Minibinder variants against a bacterial DUF370 domain-containing protein

Target sequence: MFLHIGGDYMVFTKDIVAIIDMERSTVSQDTRNFLKTSEEEGFIVNVDENELPKSIIITQGKYSNKVYLSPISTTTLYKRFMKKE

Starting binder sequence: PIILFLNNPTPALAAGVGLAVVQKGGKIPRKIAKEIIKEVKKAIKEGKKVVELDLRLRDASRKDIEDAINILDEFFPPSEDVERIKRVLRFLYQ

The two are predicted to dock like this:
């Protein structure tokens, strides 16, 4: 079962470990710098580079082991997940 | 909020030792671990695989988060769900 996380990206719900609010998860500027550095090294996928990220999707599973930055809020993503369940 | 997705949460996951036995770390790591343990146990009682966490990490150091991870390792039996919790915490202390 897929969850659409913005742009052309879909993720298997079984691979989802966590969905994190960008504002609530950030404790310091160091975390934001880590995200940018990790994106440049290919560990993080920015789903829509033209929009400010609102959520972080951590995956670890059969089809994805990446971290995604999505312009879609955690609330909206959770609602989409609940509709598919 | 942090929305945590458990893979196979069983009563065995909730059967860890009491928090009074856990003596690692200072006040902050114990608070983080206690909140996670509380919400995971609640979700298992309710038959849910999804746990909503509201962790207060702005005062937490990298060491506090590492200590919280060690507390969770001592409290929970080994499982994929414990590894999921730890992956979230490791991401946050980067």
């Amino acid at each position: 079962m897929f969850l659409h996380i913005g742009g052309d990206y879909m993720v298997f719900t079984k691979d989802i470990v966590a969905i994190i609010d960008m504002e609530r998860s950030t404790v310091s500027q160091d975390t934001r710098n880590f995200l940018k550095t990790s994106e440049e090294e290919g560990f993080i996928v920015n789903v829509d580079e033209n929009e400010l990220p609102k959520s972080i999707i951590i995956t670890q599973g059969k089809y994805s082991n990446k971290v995604y930055l999505s312009p879609i809020s955690t609330t909206t993503l959770y609602k989409r997940f609940m509709k598919k369940e | 909020p942090i929305i945590l997705f458990l893979n196979n949460p069983t009563p065995a996951l909730a059967a860890g030792v009491g928090l009074a036995v856990v003596q690692k770390g200072g006040k902050i790591p114990r608070k983080i671990a206690k909140e996670i343990i509380k919400e995971v146990k609640k979700a298992i009682k309710e038959g849910k695989k999804v746990v909503e966490l509201d962790l207060r990490l702005r005062d937490a150091s990298r060491k506090d988060i590492e200590d919280a991870i060690n507390i969770l390792d001592e409290f929970f039996p080994p499982s994929e769900d414990v590894e999921r919790i730890k992956r979230v915490l490791r991401f946050l202390y980067q």

All structures and effects on binding described here were computed, and none was measured.

1. V50→L, in the binder's second strand, underperformed the starting sequence by a wide margin in silico. V50 had rested against the helical target residues Y78 and F81, whereas the leucine variant could not be placed reliably on the target. Leucine is just as hydrophobic, but it is longer and branches farther from the backbone, so its shape may have suited this site poorly.

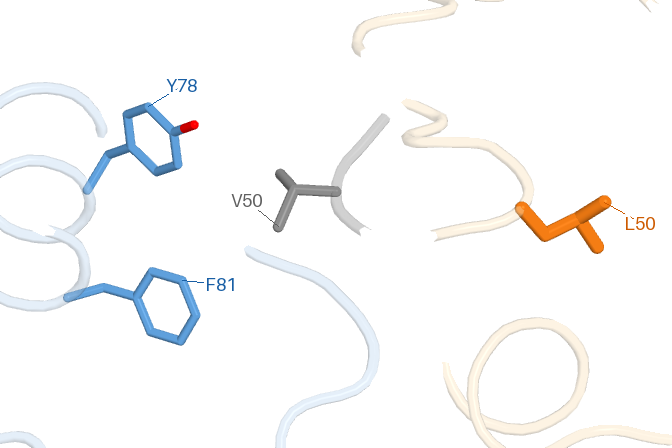
V50→L near target Y78 and F81, overlaid on the parent pose, with the old side chain gray, the new one orange and target residues blue. Here and below, any dashes link polar atoms that lie close in one sampled model; the text goes by what most predictions agree on, which may be fewer bonds.

2. D54→G was computed to be strongly unfavorable. This binder loop residue had made no consistent target contact, so the loss of a dependable binding mode had no direct explanation at the interface. Glycine adds backbone flexibility and may have loosened the loop.

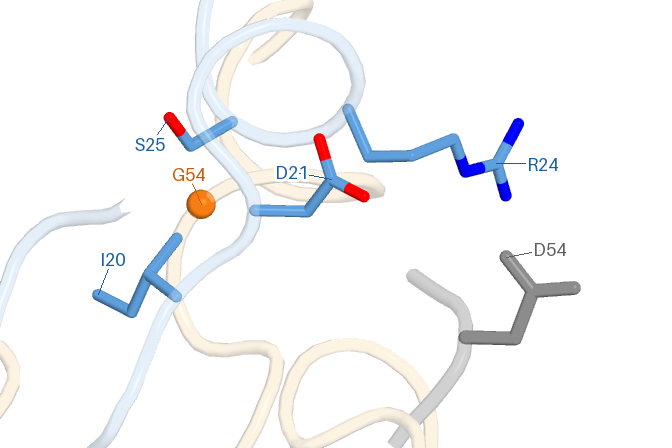
D54→G overlaid on the parent pose, with target I20, D21, R24 and S25.

3. I3→V, in the binder's first strand, was expected to reduce affinity. Both residues formed a backbone hydrogen bond with target I19, pairing the binder strand with a target strand, but only isoleucine reached target Y78. The extra carbon probably mattered because it extended the hydrophobic contact to that ring.

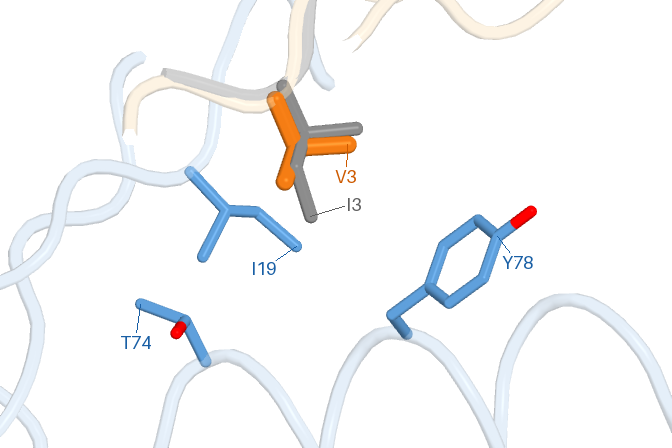
I3→V with target I19, T74 and Y78.

4. F5→V/R58→L fell far below the parent sequence in silico and yielded no trustworthy complex. Binder F5 had hydrogen-bonded to target V17 through the backbone and lain against target I16, V17, A18, I19 and F81, a surface that valine would cover less fully. Binder R58, in a loop, had no persistent target contact. The effects of the two mutations could not be separated.

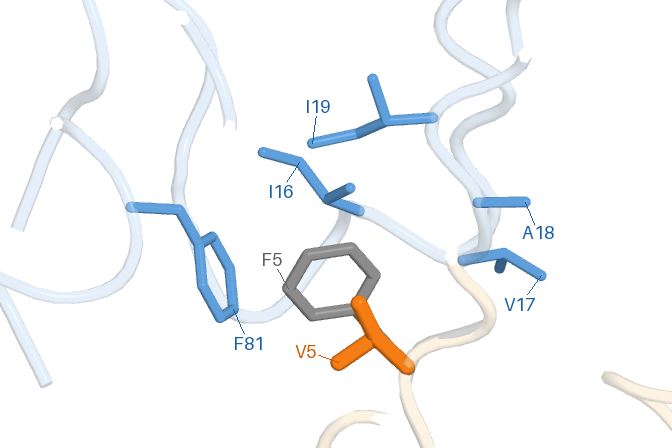
F5→V with target I16, V17, A18, I19 and F81.

5. R84→F, in the binder's fourth helix, was expected to enhance affinity and became the new parent sequence. Arginine had hydrogen-bonded to the backbone of target K14 and I16 and touched target V17. Phenylalanine instead settled against target F43, I58, T59, Q60 and N65, and the binder shifted position. Binder P11 now met target V17, binder L19 met target I20, and binder K49 formed a salt bridge with target E85. In exchange, binder R87 lost its contact with target I58 and its hydrogen bond to the target T59 backbone, and binder F91 left target I56. Seating a ring on the partly hydrophobic patch, together with the new contacts, apparently outweighed these losses.

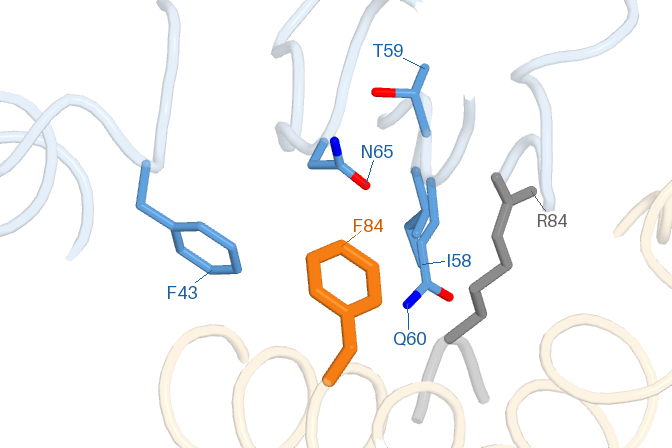
R84→F with target F43, I58, T59, Q60 and N65, the old binder overlaid on the new pose.

6. I2→T/E80→Y was computed to be highly unfavorable, leaving the binder's placement uncertain. Binder I2, in the first strand, had lain against target I20, while binder E80, in the fourth helix, only grazed target Q60. A smaller, more polar threonine might have weakened the hydrophobic pairing, but the bulky tyrosine could also have been responsible.

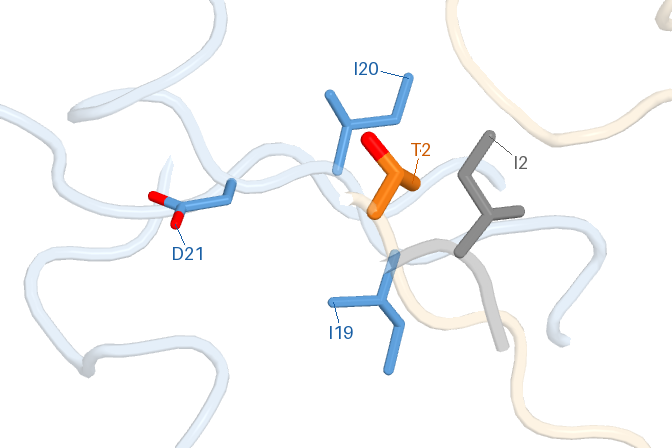
I2→T with target I19, I20 and D21.

7. L4→Q underperformed severely in silico, with no credible binding mode. Binder L4 had made only marginal contact with target V17 and A18, which hardly explained so large an effect. A polar side chain here may have disturbed the packing that held the binder's first strand in place.

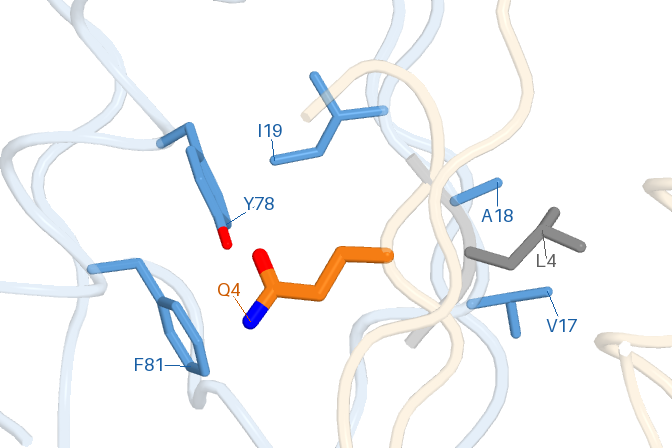
L4→Q overlaid on the parent pose, with target V17, A18, I19, Y78 and F81.

8. F5→W was expected to reduce affinity sharply. In the parent sequence, F5 fitted against target I16, V17, I19 and F81 and shared a backbone hydrogen bond with target V17. Tryptophan kept the aromatic character but gave no reliable complex, suggesting that the site depended on phenylalanine's particular size and shape.

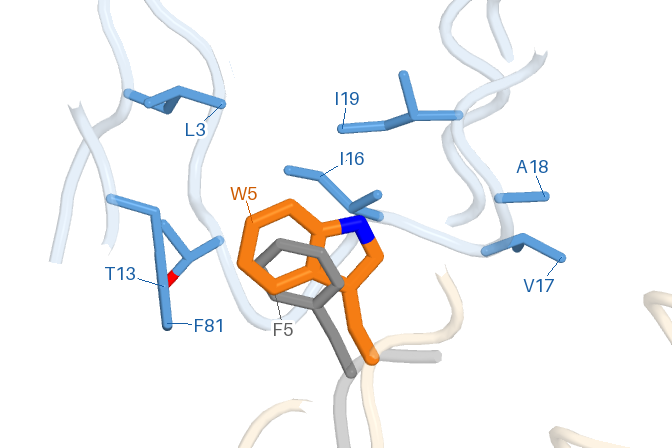
F5→W with target L3, T13, I16, V17, A18, I19 and F81.

9. P11→F, in the binder's first helix, was computed to be unfavorable. Phenylalanine retained proline's contact with target V17 and also reached target Q60, while binder N7 gained a hydrogen bond to the backbone of target I16. These added contacts did not explain the decline. Proline's rigidity may have helped shape this part of the binder.

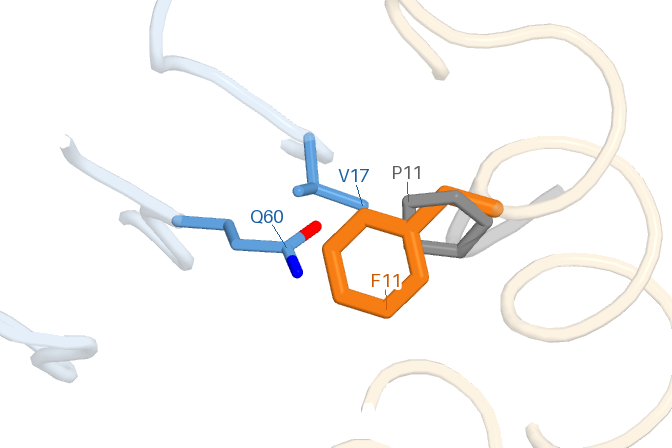
P11→F with target V17 and Q60.

10. R58→L, this time alone, greatly underperformed the parent sequence in silico. The binder's arginine had merely brushed target T26, so the contacts offered little reason why the leucine variant lacked a well-defined position. The result also cautioned against blaming variant 4 entirely on F5→V, although that variant had a different parent sequence.

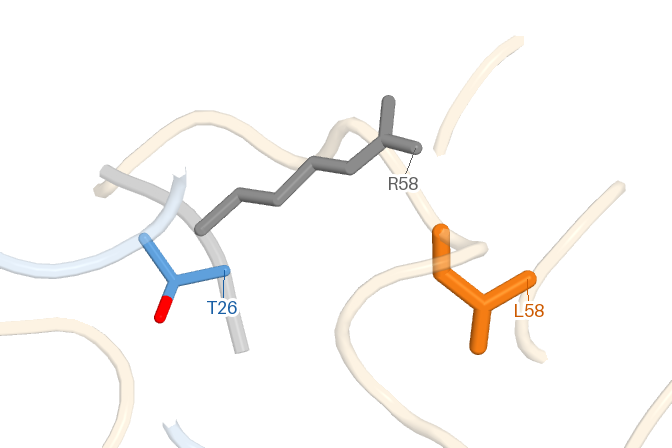
R58→L overlaid on the parent pose, with target T26.

11. L4→R/Q94→M was expected to cause a large drop in affinity, and no convincing complex emerged. Binder L4 had lightly touched target V17 and A18, and Q94, at the binder's C-terminus, had leaned on target F34. A charge at position 4 may have been disruptive in the same way as the polar glutamine of variant 7, though a contribution from methionine could not be excluded.

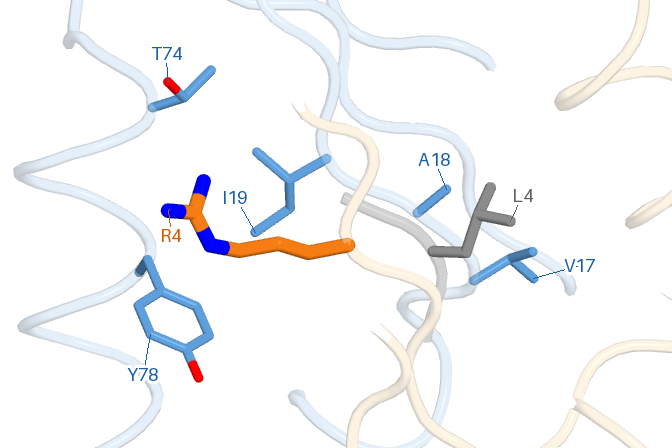
L4→R with target V17, A18, I19, T74 and Y78.

12. N7→S, in the loop after the binder's first strand, was computed to be markedly unfavorable. Asparagine had only skimmed target T13 and K14, yet the serine variant could not be positioned with confidence. Such faint contacts did not account for the outcome, which might have reflected a role for asparagine in shaping the loop.

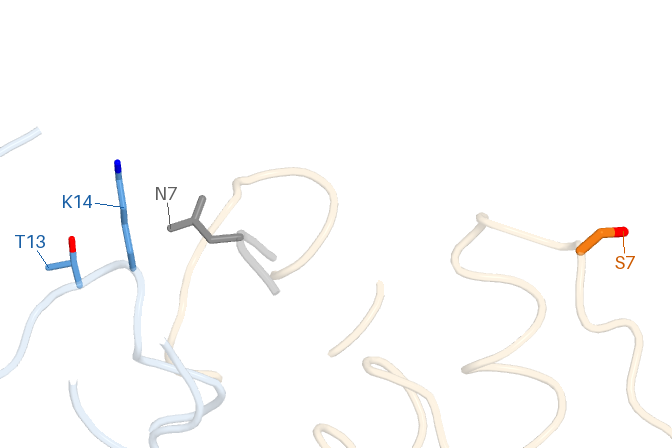
N7→S overlaid on the parent pose, with target T13 and K14.

13. V50→Q/D81→S underperformed in silico. Binder Q50 stayed against target Y78 and added a hydrogen bond to it, but lost valine's contact with target F81. In the binder's fourth helix, S81 hydrogen-bonded to target Q60 just as aspartate had, while binder F91 drew away from target S38. The new hydrogen bond may not have repaid the lost packing, although neither mutation was tested alone.

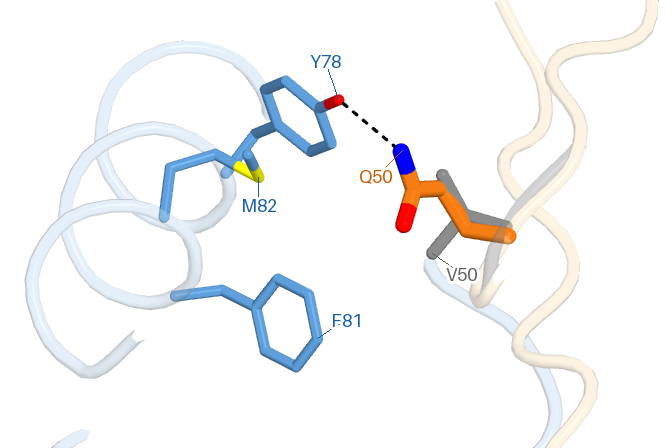
V50→Q with target Y78, F81 and M82.

14. F5→Q was expected to reduce affinity substantially, and its binding mode was unresolved. The mutation put a flexible polar amide where the binder's ring had met target I16, V17, I19 and F81. Those nonpolar side chains offered no hydrogen-bonding partners, which probably made glutamine a poor match.

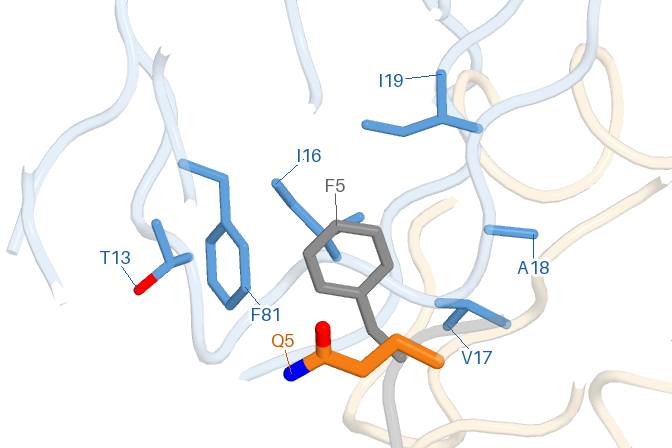
F5→Q overlaid on the parent pose, with target T13, I16, V17, A18, I19 and F81.

15. F5→Y/L57→F performed far below the parent sequence in silico, with no dependable placement. Tyrosine added a hydroxyl to the ring that had occupied the hydrophobic site around target I19 and F81. The binder's loop residue L57 had used its backbone to hydrogen-bond with target D21 and T26, and a larger side chain might have displaced it. Either mutation could have been responsible, but the result was consistent with a narrow preference at position 5.

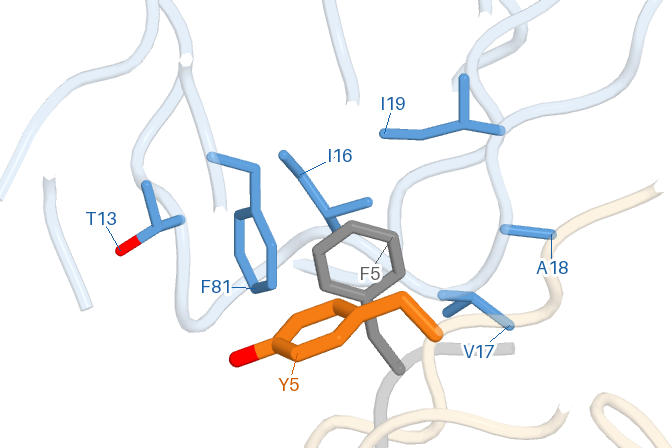
F5→Y with target T13, I16, V17, A18, I19 and F81.

16. E80→K/L92→I, both in the binder's fourth helix, was computed to be roughly neutral, and the parent sequence was retained. Binder K80 grazed target Q60 as glutamate had, despite the reversed charge. Binder I92 traded leucine's firm contact with target I56 for light contacts with target I20, T31, L35 and I56. Elsewhere, binder L57 came to rest on target I20, and binder R56 approached the like-charged target R24. Small gains and losses may have canceled.

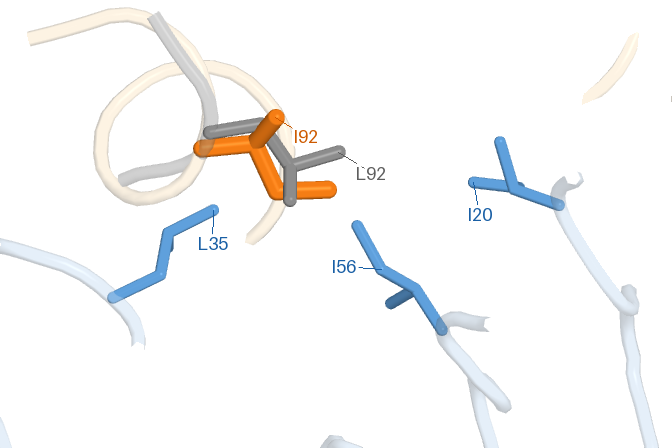
L92→I with target I20, L35 and I56.

17. F84→N/F91→Q was computed to be very unfavorable and produced no reliable complex. Binder F84 had covered target F43, I58, T59, Q60 and N65, and binder F91 had lain against target F34 and S38. Replacing both rings with smaller amides probably stripped the fourth helix of much of its hydrophobic grip, though the share of each mutation was unknown.

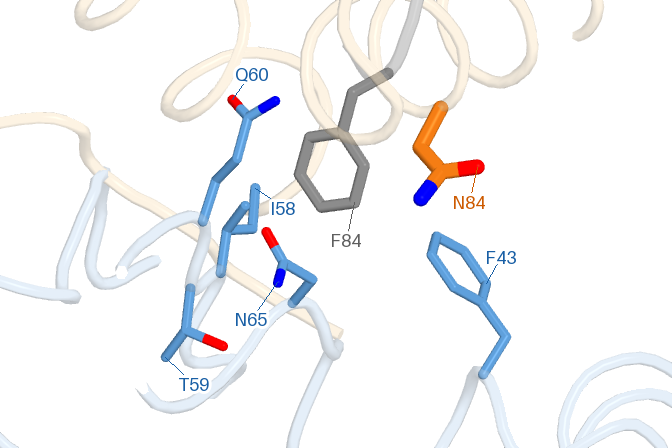
F84→N overlaid on the parent pose, with target F43, I58, T59, Q60 and N65.

18. N8→W was expected to reduce affinity greatly. The asparagine in this binder loop had hydrogen-bonded to the backbone of target K14 and Q60. Tryptophan, which is much bulkier and lacks the side-chain amide, probably could not reproduce that arrangement, and the variant's position on the target was uncertain.

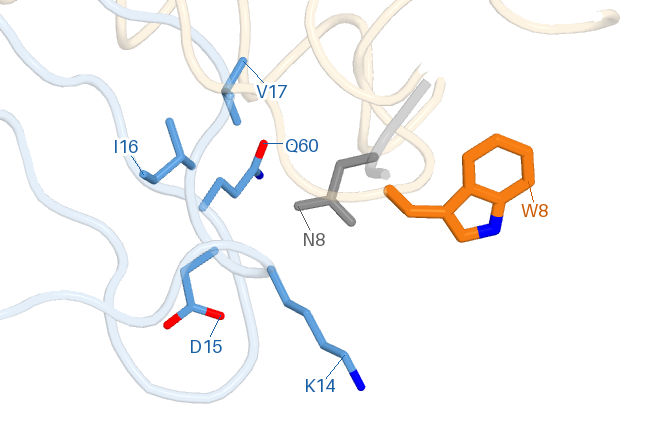
N8→W overlaid on the parent pose, with target K14, D15, I16, V17 and Q60.

19. P1→M/V50→T outperformed the parent sequence in silico and was carried forward. At the start of the binder's first strand, M1 kept the backbone hydrogen bond with target D21 and packed against target T74, whereas proline had rested on target D21. Binder T50 preserved valine's contacts with target Y78 and F81 and added a hydrogen bond to Y78. Threonine has nearly the shape of valine, which may have let it add a polar interaction without losing F81 as glutamine had. Neither mutation could be given sole credit.

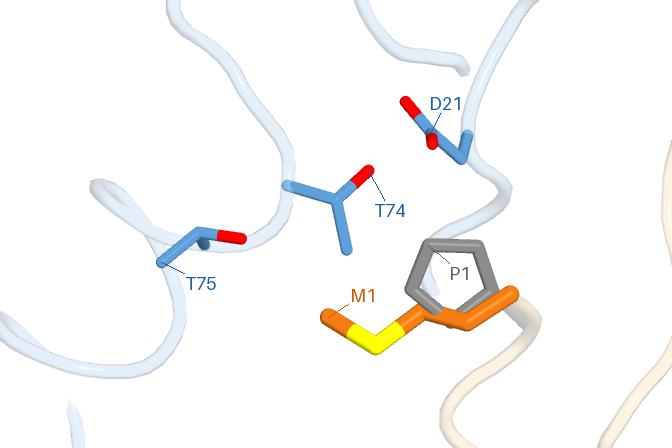
P1→M with target D21, T74 and T75.

The best design was variant 19, carrying P1→M/V50→T/R84→F. It far outperformed the starting sequence in silico, and its interface was predicted with confidence.

Final binder sequence: MIILFLNNPTPALAAGVGLAVVQKGGKIPRKIAKEIIKEVKKAIKEGKKTVELDLRLRDASRKDIEDAINILDEFFPPSEDVEFIKRVLRFLYQ

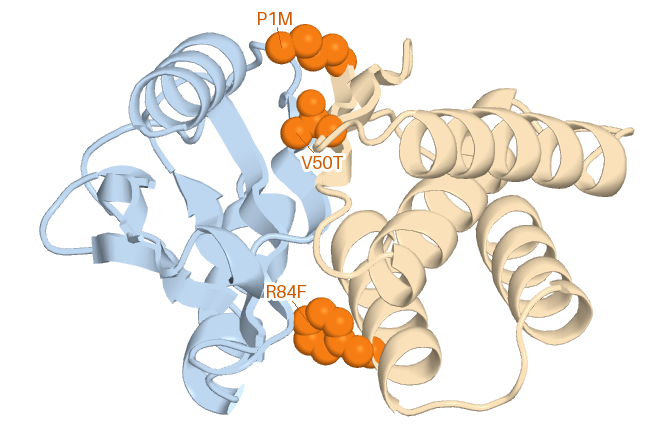
The whole final complex, with the target pale blue, the binder pale orange and the side chains that differ from the start shown as orange spheres.

For this target, the predictions favored a binder strand paired through backbone hydrogen bonds with target V17, I19 and D21, and lined with well-fitted hydrophobic side chains. In the best design, binder M1 met target T74, I2 met target I20, I3 was long enough to reach target Y78, and F5 occupied the site formed by target I16, V17, I19 and F81. Beside this strand, binder position 50 did best with a compact, β-branched residue touching both target Y78 and F81.

The other main anchor was the binder's fourth helix, where the predictions favored an aromatic ring at position 84 against target F43 and I58. It was supported by binder V88 on target F43, I58 and V67, binder F91 on target F34, L35, S38 and I44, and binder L92 on target I56. Binder K49 and R56 added modelled salt bridges to target E85 and E23, respectively.

The predictions argued against replacing binder F5, shortening I3, putting polar or charged residues at position 4, lengthening the side chain at position 50, or making positions 84 and 91 both polar. They also favored keeping binder N7, N8, P11, D54 and R58, since even residues with little target contact could be costly to change.